A nanobody against a RelE/ParE family toxin

The starting design is a 121-residue nanobody that lies side-on against its target, a type II toxin-antitoxin system RelE/ParE family toxin from Chromatiaceae. Nothing here has been measured at the bench: the structures and all effects on binding are a model's predictions.

Target sequence: MCCAVFHYRLLFQINKASHTWPHEPSSLLHDAAETELDQAVAYYESCRQGLGIELADEVYRSVSLAMAFPEAGSPCSMNTRRLLVRRFPFGVIYRVKGQIVQVVAVSDLRRRPGYWCDRLM

Starting nanobody: QVQLVESGGGLVQAGGSLRLSCAASGRIDSKAAWGWFRQAPGKEREFVAVVRVPNGSTDYAHSVKGRFTISRDNAKNTVYLQMNSLKPEDTAVYYCAVNIEEDGGKREEYWGQGTQVTVSS

Modelled complex:
């Protein structure tokens, strides 16, 4: 785990007690979505120190919004919704299963839409 | 059951200010979150601001931080969005939303019908 990935996960844990969410945020990312986020953080840190942490913060804000307002995202394929990540060419792809919001992708918007379909099974 | 009514939109010159109001009819519980979102023509709906009832915490879209302020008047069952230093790119329909916990622990999401804000250069 690179230092920037460790940093954003630590900041998430520190901020956890200051948030009042209907669901536990750290349990909501599909393993593949978490991997995509880690890879994106590492990439942007290679571009400029601290930039990957800024990306993680923007992704985290979008995840928090999906949890608070599941209907805010734009509908996309296979009963998923998308919230755009500010400043970066990424989207948070999530689905609602009952009262649970699951993030199925942290998607680079330059990739083919729907590539996450196998994660819904 | 909650109904939300937005008001305060209109036409304003760049650099000006507006205050949007969102009044709720119905019970807002201690676990609620109030949000403002906006949608410009041809664009996806985007987050603007949120205030969370339990701890009063707020968050803002990067593009409006420092210029917009969300606040809540519990006695009037109303949330406000003070918008200062307005720019033409702030032109959009602004929507109020609330997420509340209903009886039995189910969470419900309500949206207003929107109010138009137009910022002329």
């Amino acid at each position: 785990m690179c230092c920037a990935v460790f940093h954003y996960r630590l900041l998430f844990q520190i901020n956890k007690a200051s948030h009042t969410w209907p669901h536990e945020p750290s349990s909501l990312l599909h393993d593949a979505a978490e991997t995509e986020l880690d890879q994106a953080v590492a990439y942007y840190e290679s571009c400029r120190q601290g930039l990957g942490i800024e990306l993680a913060d923007e992704v985290y804000r979008s995840v928090s919004l999906a949890m608070a307002f599941p209907e805010a995202g734009s509908p996309c394929s296979m009963n998923t919704r998308r919230l755009l990540v500010r400043r970066f060419p990424f989207g948070v792809i999530y689905r609602v299963k009952g009262q649970i919001v699951q993030v199925v992708a942290v998607s680079d918007l330059r990739r083919r839409p729907g590539y996450w379909c196998d994660r819904l099974m | 059951q909650v109904q939300l009514v937005e008001s305060g939109g209109g036409l304003v010159q760049a650099g000006g200010s507006l205050r949007l109001s969102c009044a709720a009819s119905g019970r807002i519980d201690s676990k609620a979150a109030w949000g403002w979102f906006r949608q410009a023509p041809g664009k996806e709906r985007e987050f603007v601001a949120v205030v969370r009832v339990p701890n009063g915490s707020t968050d803002y879209a990067h593009s409006v931080k420092g210029r917009f302020t969300i606040s809540r008047d519990n006695a009037k069952n109303t949330v406000y969005l003070q918008m200062n230093s307005l720019k033409p790119e702030d032109t959009a329909v602004y929507y109020c939303a609330v997420n509340i916990e209903e009886d039995g622990g189910k969470r419900e999401e309500y949206w207003g019908q929107g109010t138009q804000v137009t910022v002329s250069s």

Residues are numbered sequentially along each chain, without an antibody numbering scheme. The interface centres on target Phe69, a loop residue between helical stretches. Around it gather the nanobody's framework Phe37, Val50 of CDR2, and Ala97, Asn99 and Glu109 of CDR3, with Asn99 also hydrogen bonding to the backbone of target Ala68. Framework Phe47 and Trp111 rest on target Leu65 and Ala72, respectively. Beyond this largely nonpolar patch, binder Glu44, Glu46 and Asp59 form salt bridges with target Arg82, Arg86 and Arg61, in that order. Each variant is made from the best design so far, the incumbent, and compared with it.

The first variant is Glu102Asp, which shortens an acidic CDR3 side chain that has no steady contact with the target. It is predicted to bind worse, and the starting design stays. Asp102 makes no lasting contact either. Binder Arg107 gains a hydrogen bond to target Gln99, but the contacts do not explain the loss.

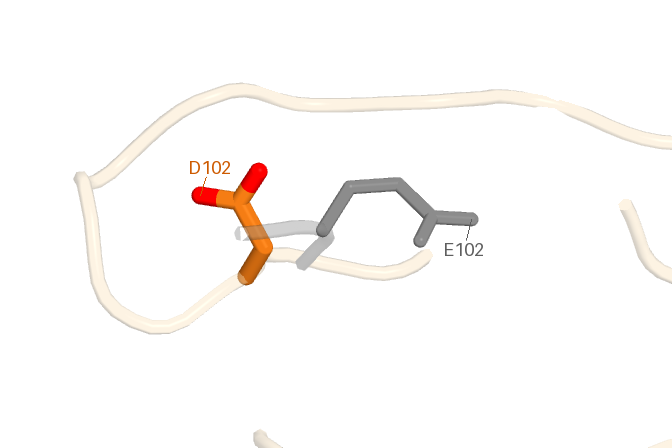
Glu102Asp with the old binder laid onto the new pose, the old side chain gray and the new one orange; target residues, blue in close-ups, are too distant to be drawn here. Here and below, any dashes link polar atoms that lie close in one sampled model; a bond that most other predictions lack is treated as absent in the text.

Pro54Ile replaces a CDR2 proline that also has no steady partner on the target. This variant is predicted to bind better and becomes the incumbent. Ile54 itself only grazes target Ser18, but the pose shifts: binder Phe37 now reaches target Glu71, and binder Phe47 reaches target Ala72. Removing the proline may let the loop relax and the framework aromatics settle more fully. The shift also brings binder Arg52 near target Arg61, putting two positive charges together.

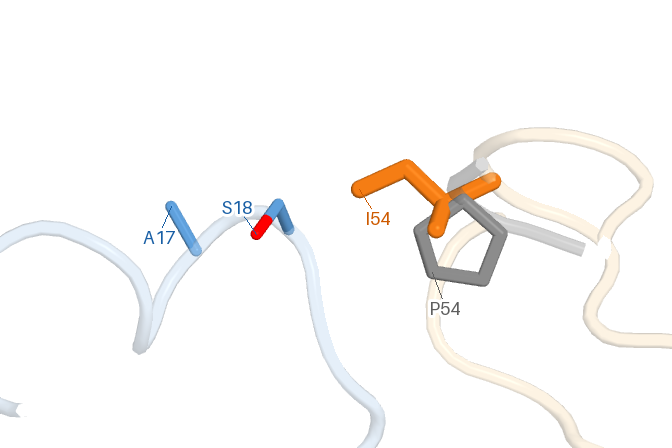
Pro54Ile with the old binder laid onto the new pose, beside target Ala17 and Ser18.

Next comes Arg52Tyr/Ile54Pro/Asn99Lys. It removes that CDR2 arginine, restores the proline, and replaces the asparagine that bonds to the backbone of target Ala68 and leans on Phe69. Predicted binding is worse, so none of these changes is kept. Tyr52 meets target Thr20 and bonds to the backbone of Leu65, while Lys99 keeps the Ala68 bond and joins binder Ala33 and Arg107 against target Trp21. Pro54 has no steady contact, and binder Asp59 loses its salt bridge to target Arg61. That loss or the returning proline could outweigh the new packing, but the three changes cannot be separated.

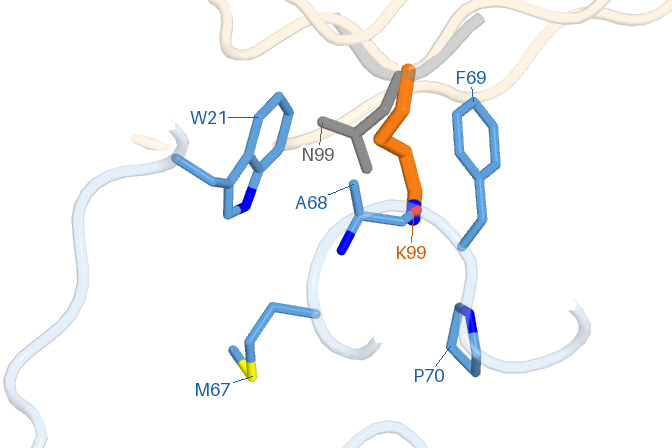
Asn99Lys among target Trp21, Met67, Ala68, Phe69 and Pro70.

In Glu109Pro, the residue changed is a CDR3 glutamate that in the incumbent only brushes target Ala68, Phe69 and Pro70. The model predicts worse binding, and the glutamate stays. Pro109 has no steady hold on the target. Those light contacts may be worth something, or proline, with its restricted backbone and missing amide hydrogen, may distort the end of the loop.

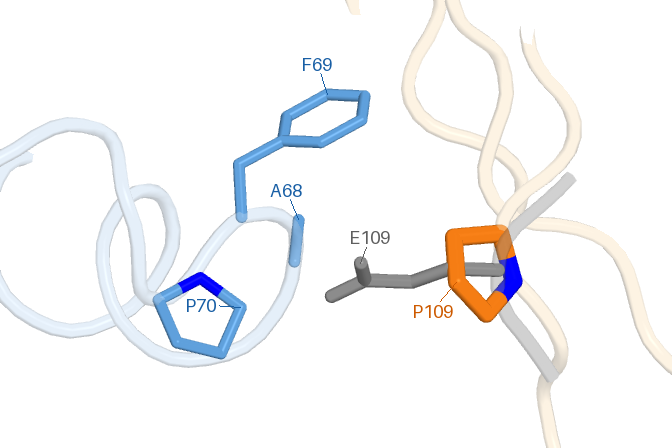
Glu109Pro next to target Ala68, Phe69 and Pro70.

Ala97Gln/Asn99Tyr/Arg107Leu alters three CDR3 residues. Ala97 and Asn99 both lie against target Phe69, Asn99 supplies the bond to target Ala68, and Arg107 rests on target Pro22. The combination is predicted to bind far worse and is dropped. The model cannot place this nanobody with confidence, so there are no new contacts to read. Crowding around Phe69 from two larger side chains is one possibility, though no single change can be blamed.

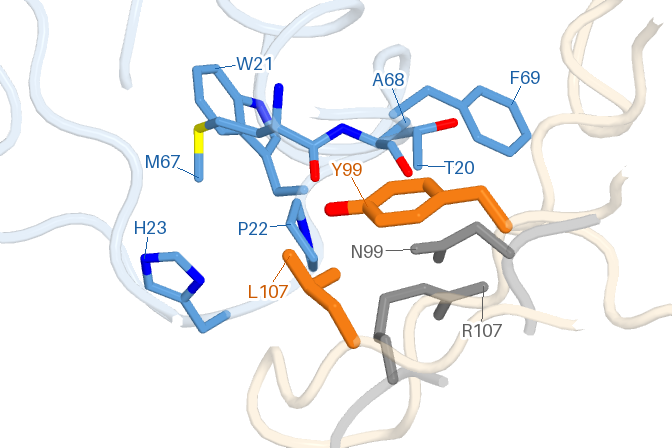
Asn99Tyr and Arg107Leu with the variant laid onto the earlier design's pose, near target Thr20 to His23 and Met67 to Phe69.

Ala32Ser adds a hydroxyl to a CDR1 residue in glancing contact with target Thr20. Predicted binding is about the same, and the incumbent keeps its alanine. Ser32 finds no steady partner, which suggests that the light touch on Thr20 contributes little.

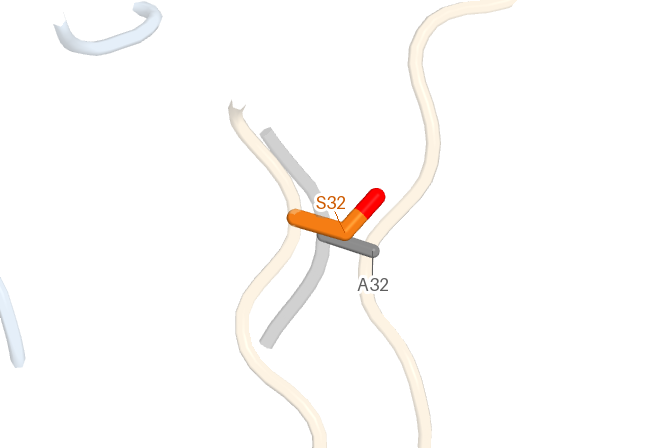
Ala32Ser, with no target residue near enough to be drawn.

Arg52Trp/Ile100Val/Glu102Asp replaces the arginine close to target Arg61 and trims two CDR3 residues that have no steady target contact. It is predicted to bind better, and all three changes pass into the new incumbent. Trp52 spreads across target Pro22 and the helical residues Ser64, Leu65 and Ala68, while binder Arg107 leaves Pro22. Val100 and Asp102 remain out of steady contact. The tryptophan is the likeliest contributor, since it exchanges a charge repulsion for a broad ring spanning loop and helix, but this variant does not isolate it.

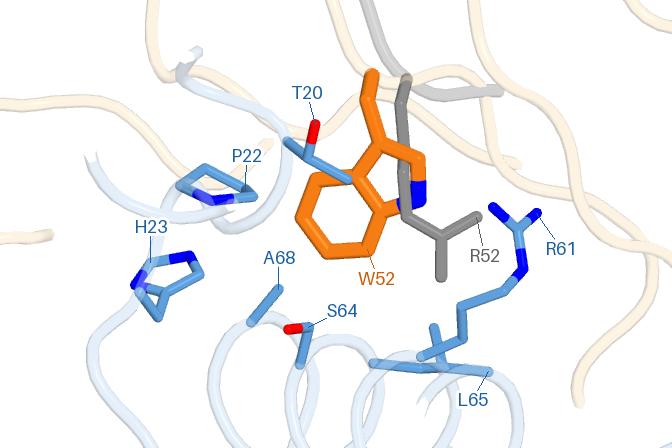
Arg52Trp with target Thr20, Pro22, His23, Arg61, Ser64, Leu65 and Ala68.

Asn99Tyr now appears alone, replacing the side chain that bonds to the backbone of target Ala68 and touches both Ala68 and Phe69. The prediction is essentially unchanged, so Asn99 stays. Tyr99 gives up the hydrogen bond but covers target Met67, Ala68 and Phe69, and binder Arg107 picks up bonds to the backbones of Met67 and Ala68. Binder Trp52 trades target Leu65 for Trp21, and binder Ala33 loses target Phe69. Gains and losses appear to cancel. The tyrosine alone is therefore unlikely to explain the large predicted loss with Ala97Gln/Asn99Tyr/Arg107Leu.

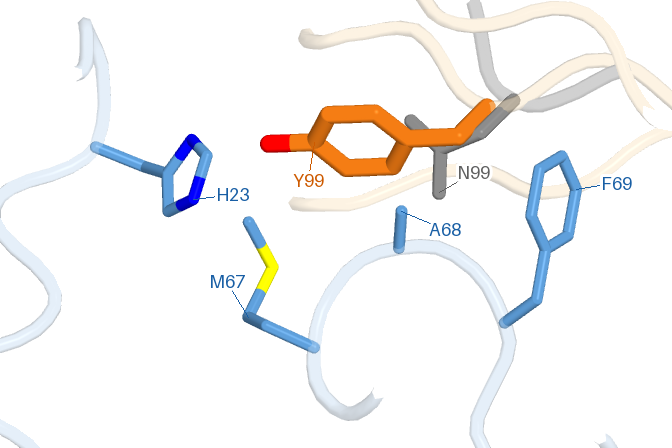
Asn99Tyr beside target His23, Met67, Ala68 and Phe69.

In Lys31Met/Ile54Val/Asp59Glu, CDR1 Lys31 starts out just reaching target Pro22, Ile54 just reaching target His19, and Asp59 in a salt bridge with target Arg86. This variant is predicted to bind far worse and is discarded. Met31 has no steady contact, Val54 still skims His19, Glu59 pairs with both target Arg61 and Arg86, and binder Arg107 gains target Pro70. These contacts do not account for so large a drop, and they show that an extra salt bridge is no guarantee of a better prediction.

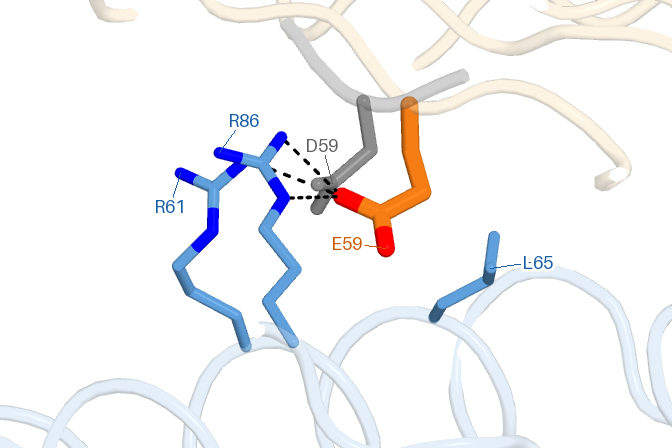
Asp59Glu with target Arg61, Leu65 and Arg86.

Trp52Met/Lys106Trp/Arg107Gln takes the tryptophan off target Pro22, Ser64, Leu65 and Ala68. In CDR3, it replaces a lysine at the fringe of target Gln99 and an arginine lying against target His23. Binding is predicted to be far worse, and the incumbent stands. Met52 holds only Ser64, Trp106 grazes target Thr20, and Gln107 contacts target Thr20 and Trp21, bonding to the Thr20 backbone. The shrunken footprint at position 52 is the natural suspect, as a flexible methionine cannot cover what an indole does, though the other changes may share the cost.

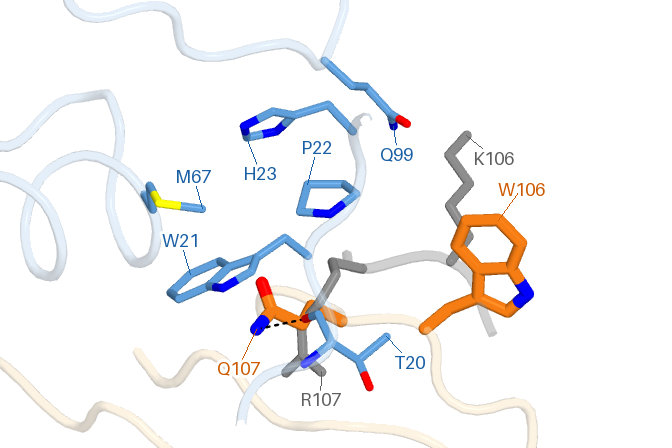
Arg107Gln and Lys106Trp with target Thr20 to His23, Met67 and Gln99.

Trp52Tyr, on its own, puts a different aromatic in place of the ring covering target Pro22, Ser64, Leu65 and Ala68. The model predicts far worse binding, so Trp52 is retained. Tyr52 settles only against target Trp21, and binder Asn99 loses its packing with target Phe69. Here the position is isolated, and an aromatic ring as such is not enough. The larger indole probably matters because it reaches the target's loop and helix at once.

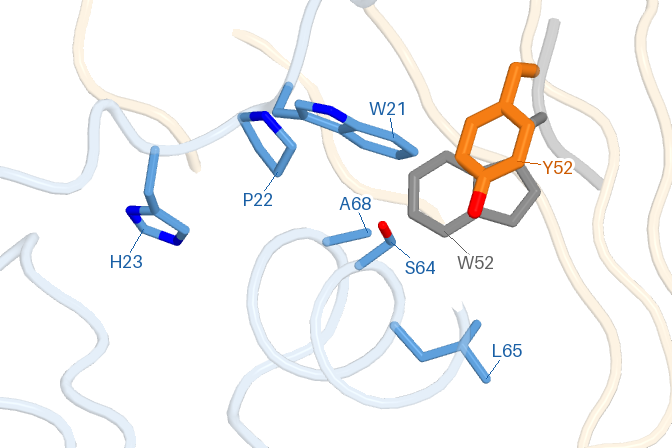
Trp52Tyr among target Trp21, Pro22, His23, Ser64, Leu65 and Ala68.

Arg107Gln, also alone, swaps the CDR3 arginine on target His23 for a shorter, neutral amide. It is predicted to bind better and takes over as incumbent. Gln107 stays on His23, where binder Lys31 now joins it, and binder Trp52 extends to target Trp21 and Arg61. Binder Asp59 loses its salt bridge to target Arg86. Less bulk and charge at 107 may let neighbouring side chains close in around the target's Trp21 to His23 loop.

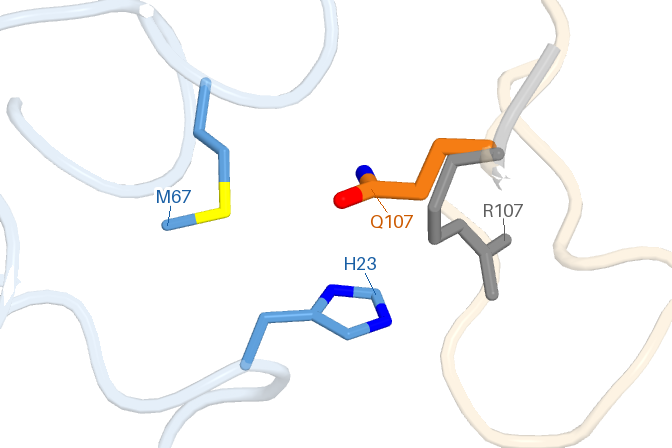
Arg107Gln near target His23 and Met67.

Asp59Arg reverses the charge of the CDR2 residue that now lies against target Arg61. The variant is predicted to bind far worse, leaving Asp59 in place. No reliable pose emerges, so the explanation rests on the earlier structures: an arginine here would face target Arg61 and Arg86 and would probably be repelled.

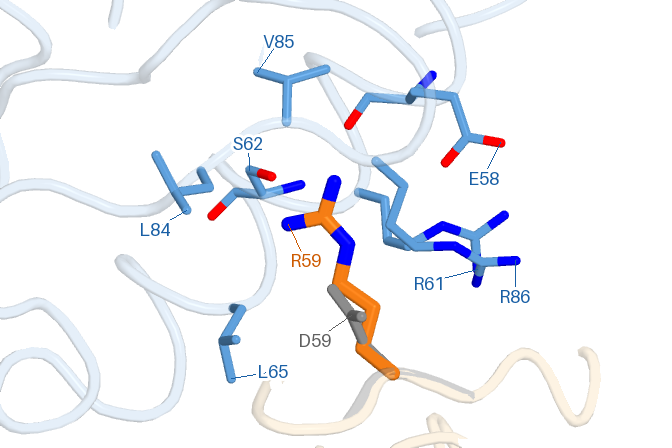
Asp59Arg with the variant laid onto the earlier design's pose, among target residues including Glu58, Arg61, Leu65 and Arg86.

Ala97Val enlarges a small CDR3 side chain that touches target Phe69. Predicted binding hardly moves, and the alanine is kept. Val97 makes the same contact, while binder Ile54 slips off target Pro22. There seems to be room for a small branched residue here, but no net benefit from it.

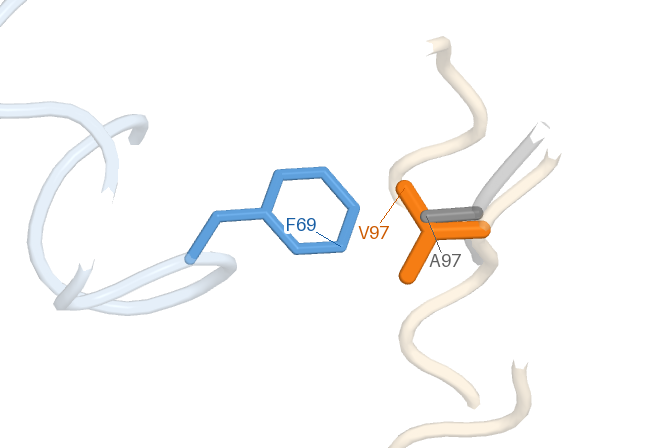
Ala97Val beside target Phe69.

Glu101Val puts a nonpolar side chain in place of a CDR3 glutamate in marginal contact with target His23. It is predicted to bind worse and is not carried forward. Val101 has no steady contact, binder Lys31 loses target Pro22 and His23, and binder Trp52 gains target Ala68 but gives up Trp21. The glutamate may act indirectly, helping to hold the binder's loops against that part of the target.

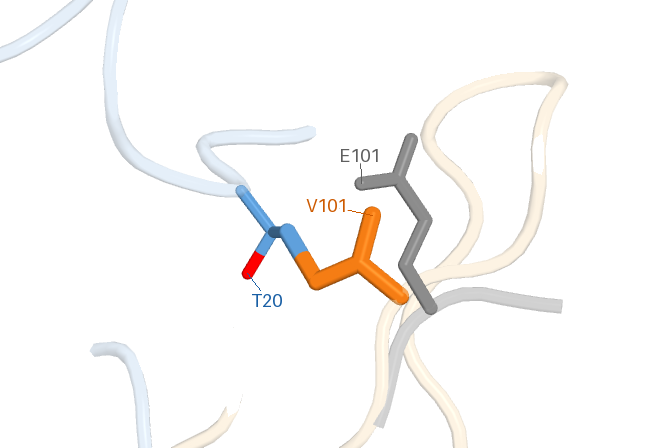
Glu101Val with the old binder laid onto the new pose, near target Thr20.

The best design overall is thus Arg52Trp/Pro54Ile/Ile100Val/Glu102Asp/Arg107Gln. It is predicted to bind far better than the starting nanobody, and its interface is modelled with confidence.

Final nanobody: QVQLVESGGGLVQAGGSLRLSCAASGRIDSKAAWGWFRQAPGKEREFVAVVWVINGSTDYAHSVKGRFTISRDNAKNTVYLQMNSLKPEDTAVYYCAVNVEDDGGKQEEYWGQGTQVTVSS

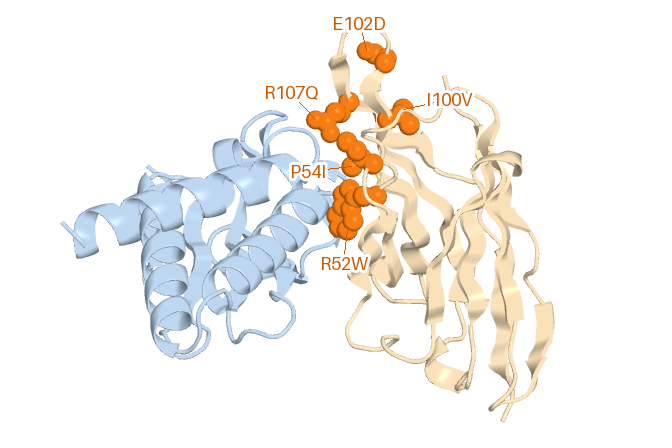
The whole final complex, with the target pale blue, the binder pale orange and the side chains that differ from the start as orange spheres.

The predictions favor a binder that wraps target Leu65, Phe69 and Ala72 in nonpolar side chains, here Phe37, Phe47, Val50 and a small residue at 97, either alanine or valine. At binder position 99, an asparagine bonding to the target backbone and a tyrosine covering more surface do about equally well. The clearest preference is for tryptophan at 52, linking target Trp21 and Pro22 to the helix bearing Arg61, Ser64 and Leu65. Isoleucine is favored over proline at 54 and glutamine over arginine at 107, and together with binder Lys31 they cover target Pro22 and His23. Polar contacts complete the site: binder Arg45 pairs with target Glu71, binder Thr58 makes backbone hydrogen bonds with target Arg61 and Arg86, and binder Asp59 lies against Arg61.

The same predictions argue against arginine at binder position 59, a smaller side chain at 52, proline at 109 and valine at 101. They also counsel caution with enlarging 97 and 99 together, or lengthening Asp59 to glutamate, although those changes are seen only in combination with others.